Side-chain replacements in a nanobody designed against an ovarian tumor domain protein

The target was an ovarian tumor domain-containing deubiquitinating enzyme 9-like protein from the obscura group. The site spanned helices, loops and a strand, and mixed hydrophobic side chains with amides and arginines.

Target sequence: MQMEMLKIQGLLVPHYVVPIKGDGSCLFRALSFLMFNSQEQAPLVRRQIVQLVASDWHTFRTLSHDEYGNNYRSSANYLEEMSQPFCYGGYCELIAAARIYNFRFEVFRSGEMYADAGNHGRPVRRMRFTQDLSSGHFDAYVPK

Starting nanobody sequence: EVQLVESGGGLVQAGGSLRLSCVASGITIEDDYLAWYRQPPGNERDWVATIVRGITLYADSVKGRFTVSRDNAKNTLYLQMNSLEPEDTATYYCWDAYNQIWGQGTLVTVSS

All structures and binding outcomes were computed, not measured. Numbering is sequential along each chain and follows no antibody scheme.

In the starting model, the binder's first two complementarity-determining loops (CDR1 and CDR2) and framework covered a surface around target Phe36 and Tyr101, while CDR3 reached target Phe103, Arg122 and Pro123. Each mutant was made from, and compared with, the best design so far, termed the working design.

The D31Y replacement altered CDR1 Asp31, whose backbone hydrogen-bonded to target Asn102. With D31Y in place, predicted binding was weaker than for the working design. No reliable pose emerged, leaving the cause uncertain.

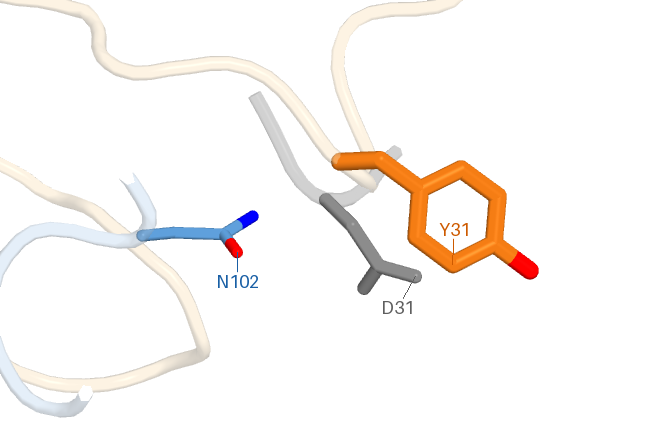
D31Y beside target Asn102, with the old side chain gray, the new one orange and target residues blue. Only one of the repeated predictions is pictured each time, with dashes for its possible hydrogen bonds; the discussion ignores those that don't recur across predictions.

Y33A truncated CDR1 Tyr33, which hydrogen-bonded to the target's Met35 backbone and lay against its Tyr101 and Phe103. This mutant was predicted to engage the target far less strongly. It could not be placed with confidence, plausibly because alanine left a hydrophobic space unfilled.

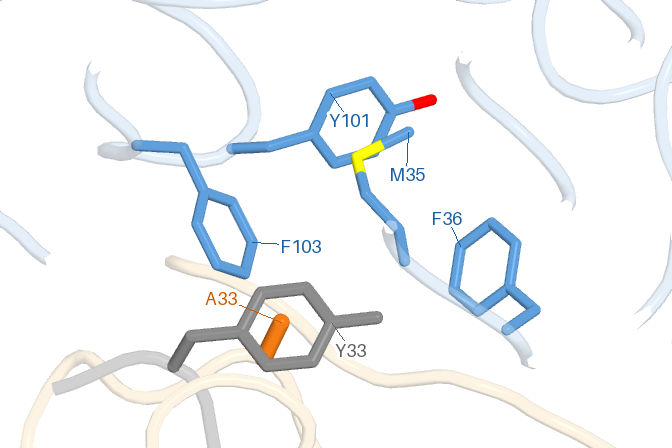
Y33A with target Met35, Phe36, Tyr101 and Phe103.

N99D changed CDR3 Asn99, which had no persistent target contact. Following N99D, the modelled complex was more stable, and the mutant became the working design. Asp99 also lacked steady contacts, although its charge may have complemented the site's arginines from a distance.

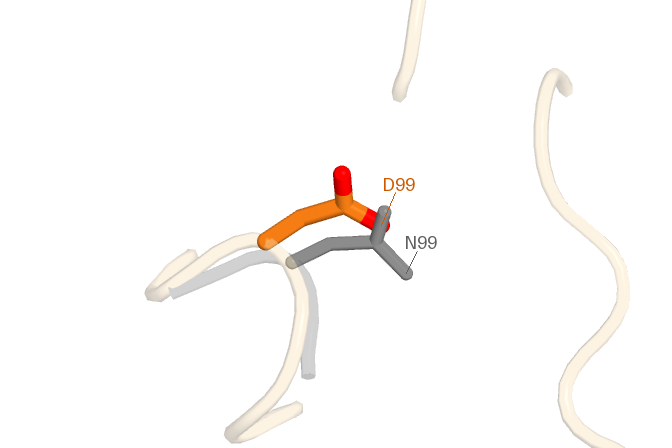
N99D, with no target residue close enough to be drawn.

Y98F removed the hydroxyl of CDR3 Tyr98, which rested on target Pro123. The prediction was a loss in affinity. Phe98 still met that proline, so the contacts did not explain the loss.

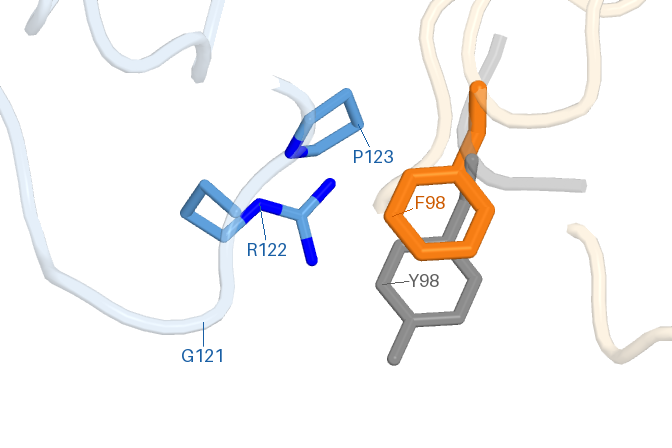
Y98F with target Gly121, Arg122 and Pro123.

R53Y replaced CDR2 Arg53, which hydrogen-bonded to target Asn102 and the backbone of target Arg99. With R53Y in place, computed binding was far weaker. The pose was uncertain; tyrosine presumably could not reproduce arginine's flexible reach and multiple hydrogen-bond donors.

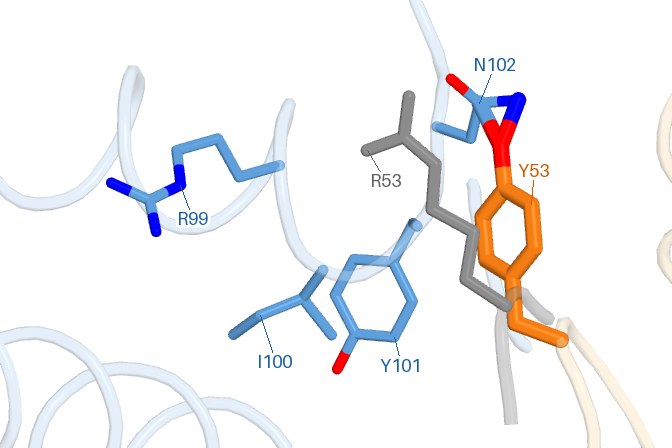
R53Y with target Arg99, Ile100, Tyr101 and Asn102.

I55F enlarged CDR2 Ile55, which sat against target Ile100. The mutant was predicted to engage the target less strongly. Phe55 kept that contact, but its rigid ring may have fitted less comfortably.

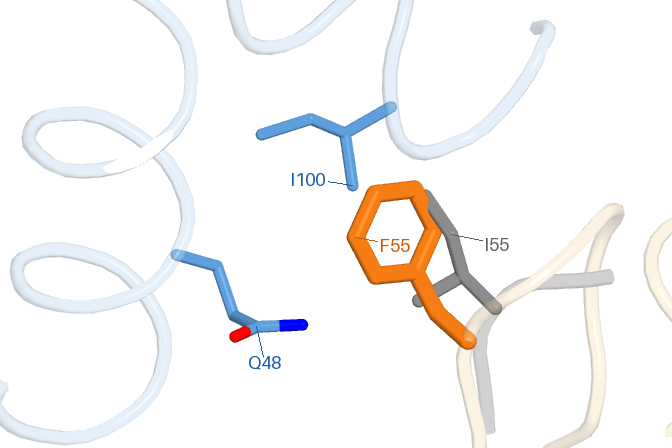
I55F with target Gln48 and Ile100.

T50L/Q100L changed CDR2 Thr50 and CDR3 Gln100, which grazed target Phe36 and Arg125, respectively. Following these replacements, the modelled complex was far less stable. No dependable pose was found, and neither leucine could be blamed individually.

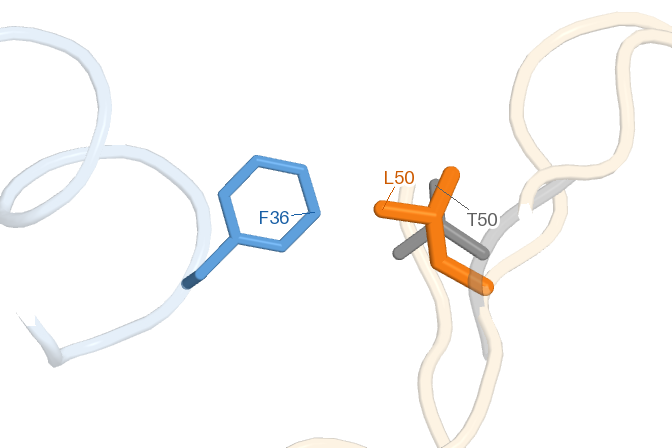
T50L with target Phe36.

L57W/Y98F replaced CDR2 Leu57, nestled among target Phe36, Leu44 and Gln48, and CDR3 Tyr98, resting on target Pro123. A large loss in affinity was predicted, and the binder's placement was unresolved. Because Y98F alone had cost less, tryptophan probably added to the loss, perhaps by crowding a space suited to leucine.

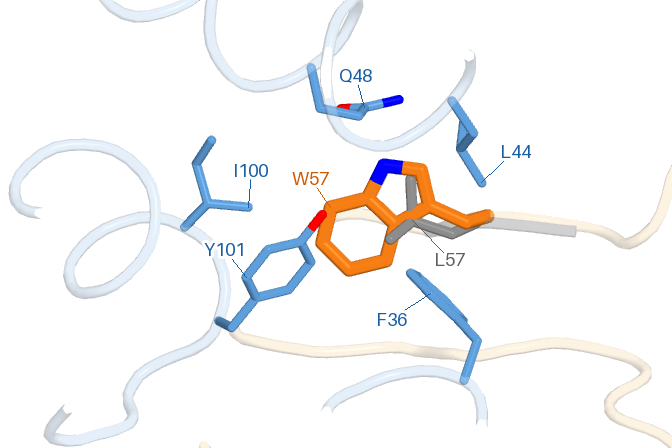
L57W with target Phe36, Leu44, Gln48, Ile100 and Tyr101.

I55L/Q100Y altered binder Ile55, lying against target Ile100, and binder Gln100, in marginal contact with target Arg125. With both in place, predicted binding was stronger, and the pair was carried forward. Binder Leu55 only brushed target Gln48 and Ile100, whereas binder Tyr100 lay against target Arg125 and Pro143. Binder Tyr37 gained packing with target Phe36 and Asn37, and binder Ala97 with target Pro123. This broader contact may have helped, but the two effects were not separated.

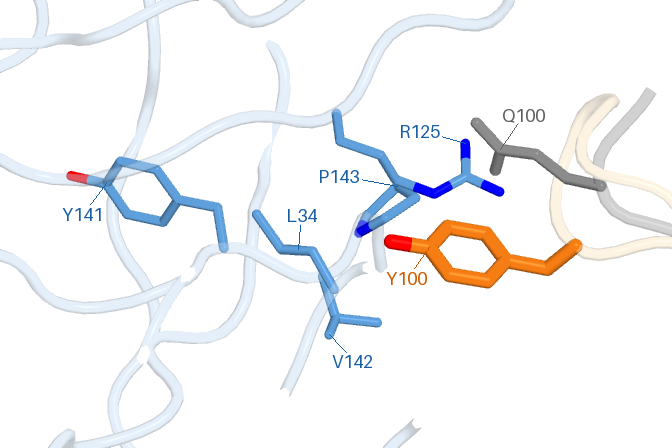
Q100Y with target Arg125, Tyr141, Val142 and Pro143, the old binder laid onto the new pose.

V52T/L55Y replaced CDR2 Val52, which contacted target Tyr101, and CDR2 Leu55, which skimmed target Gln48 and Ile100. The mutant was predicted to engage the target far less strongly. No pose was trustworthy; added polarity at position 52, added bulk at 55, or both may have been responsible.

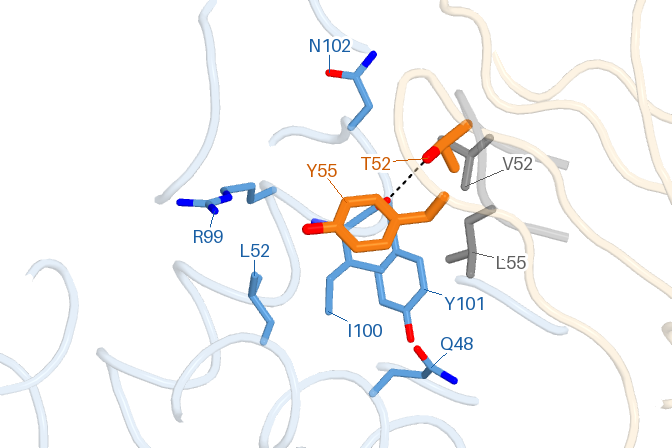
V52T/L55Y with target Gln48, Ile100, Tyr101 and Asn102.

I29V/Y33F changed CDR1 Ile29, which had no lasting target contact, and CDR1 Tyr33, which hydrogen-bonded to the target's Met35 backbone and lay against its Met35, Tyr101 and Phe103. Following these replacements, the modelled complex was more stable, and both entered the working design. Val29 also made no steady contact, while Phe33 gave up the hydrogen bond, kept the packing and added target Phe36. Binder Thr50 settled against target Phe36, and binder Tyr98 gained a hydrogen bond to the target's Tyr101 backbone and contact with its Phe103. The binder lost Asp31's backbone bond to target Asn102, Asp32's salt bridge with target Arg122 and Tyr37's packing with target Phe36. A nonpolar ring may have suited this hydrophobic patch, although neither replacement was tested alone.

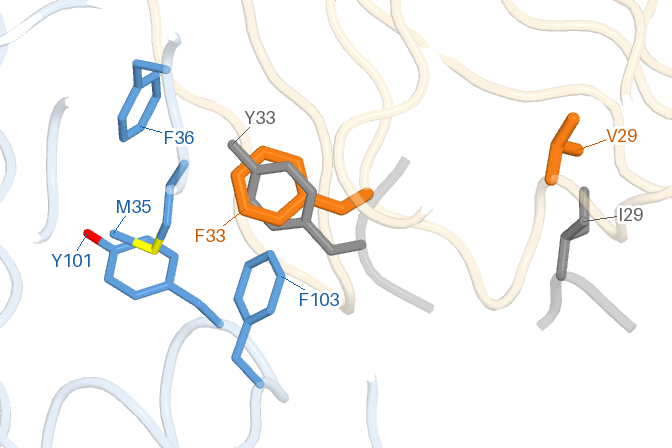
I29V/Y33F with target Met35, Phe36, Tyr101 and Phe103.

Y100Q returned CDR3 Tyr100, by then hydrogen-bonded to and lying against target Arg125, to glutamine. A gain in affinity was predicted, and the mutant became the working design. Gln100 kept the packing without the hydrogen bond, and binder Tyr37 gained a hydrogen bond to target Asn37. The smaller side chain may have let the binder sit better, and the earlier double mutant may have owed its gain to I55L, though the background had since changed.

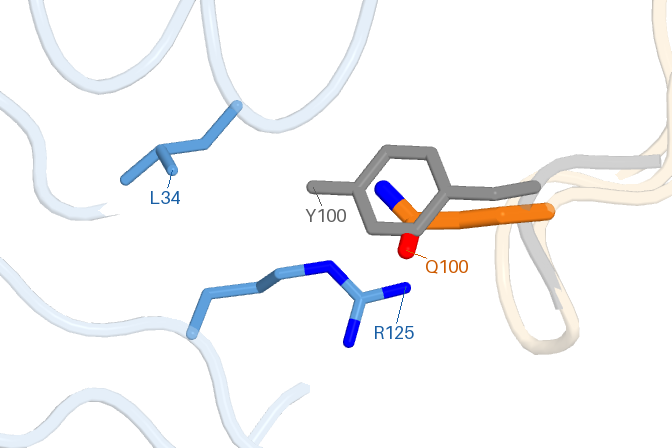
Y100Q with target Leu34 and Arg125.

F33L/Y98F altered binder Phe33, set among target Met35, Phe36, Tyr101 and Phe103, and binder Tyr98. The latter now hydrogen-bonded to the target's Tyr101 backbone, lay against its Asn102, Phe103 and Pro123, and bonded through its own backbone to target Arg125. With both replacements in place, computed binding was far weaker. No convincing pose emerged; losing the ring at 33, the hydroxyl at 98, or both could account for this.

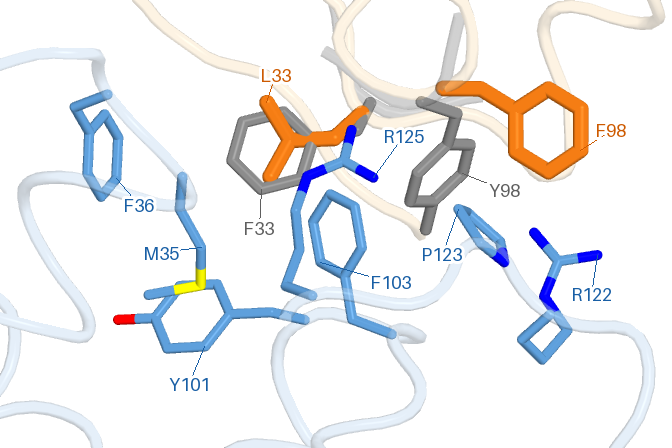
F33L/Y98F with target Met35, Phe36, Tyr101, Phe103, Pro123 and Arg125.

Y98S shortened binder Tyr98, with its contacts to target Tyr101, Asn102, Phe103, Pro123 and Arg125. The mutant was predicted to engage the target far less strongly. Ser98 merely grazed target Arg122 and Pro123, and binder Tyr37 lost its bond to target Asn37. The binder's Asp31 backbone and Arg53 regained hydrogen bonds to target Asn102, and its Asp32 the salt bridge with target Arg122, but these apparently could not offset the missing ring and its reach.

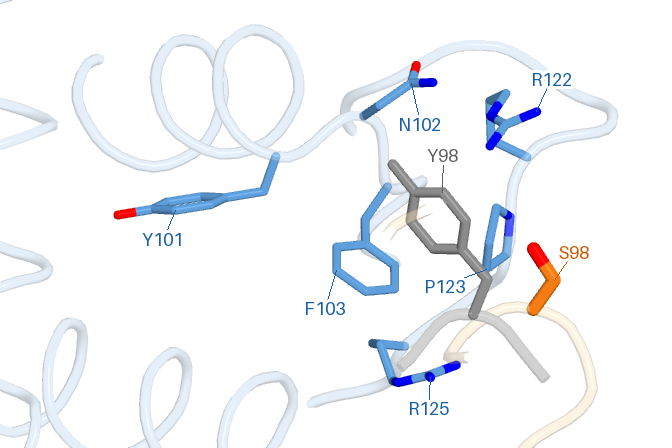
Y98S with target Tyr101, Asn102, Phe103, Arg122, Pro123 and Arg125.

L55T/Q100R changed binder Leu55 and Gln100, which rested on target Gln48 and Arg125, respectively. Following these replacements, the modelled complex was less stable. Thr55 scarcely reached target Gln48, Arg100 lay against the like-charged target Arg125, and binder Tyr37 lost its bond to target Asn37. Reduced packing and charge repulsion were both plausible causes.

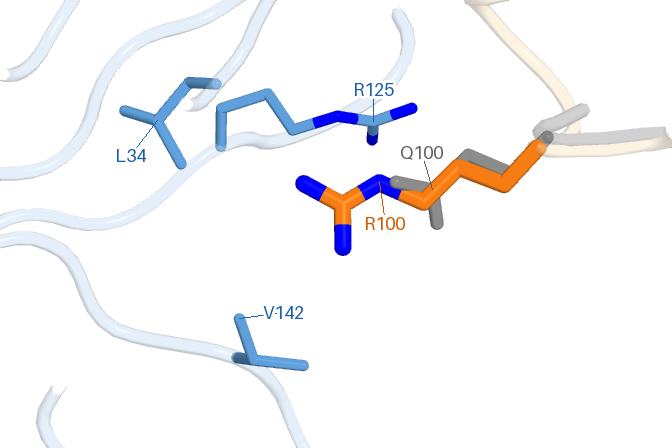
Q100R with target Leu34, Arg125 and Val142.

Y98R replaced binder Tyr98, which hydrogen-bonded to target Tyr101 and Arg125 and lay against target Asn102, Phe103 and Pro123. The prediction was a large loss in affinity. The pose was unreliable, but arginine presumably forfeited the ring's fit and brought positive charge near target Arg122 and Arg125.

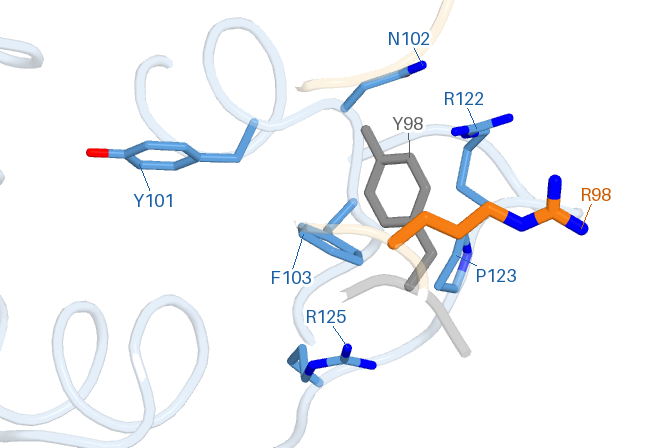
Y98R with target Tyr101, Asn102, Phe103, Arg122, Pro123 and Arg125.

The best design carried I29V/Y33F/I55L/N99D, with position 100 back at glutamine. Its interface was modelled confidently, and its predicted binding was far stronger than that of the starting nanobody.

Final nanobody sequence: EVQLVESGGGLVQAGGSLRLSCVASGITVEDDFLAWYRQPPGNERDWVATIVRGLTLYADSVKGRFTVSRDNAKNTLYLQMNSLEPEDTATYYCWDAYDQIWGQGTLVTVSS

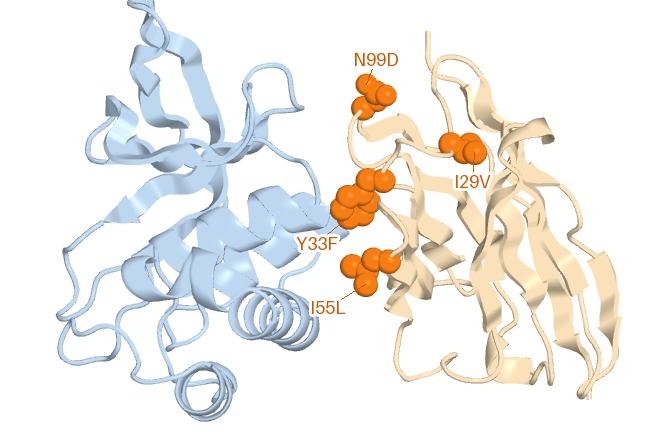
The final complex, with the target pale blue, the binder pale orange and side chains that differ from the start as orange spheres.

Overall, the predictions favored two aromatic anchors on the binder: phenylalanine at 33, against target Met35, Phe36, Tyr101 and Phe103, and tyrosine at 98, combining ring packing with a hydrogen bond to the target's Tyr101 backbone. They also favored arginine at 53, reaching the target's Arg99 backbone, and moderately sized aliphatic side chains at 52, 55 and 57. Binder Tyr37, Trp47, Thr50 and Trp95 completed the contact around target Phe36 and Asn37. Aspartate was preferred at 99 despite making no steady contact, and glutamine at 100. The predictions argued against tyrosine at 31 or 53, truncation at 33, an aromatic ring at 55 and every replacement tried at 98. Less certainly, since only double mutants tested them, they disfavored extra bulk at 50 or 57, polarity at 52 or 55, and leucine or positive charge at 100, beside target Arg125.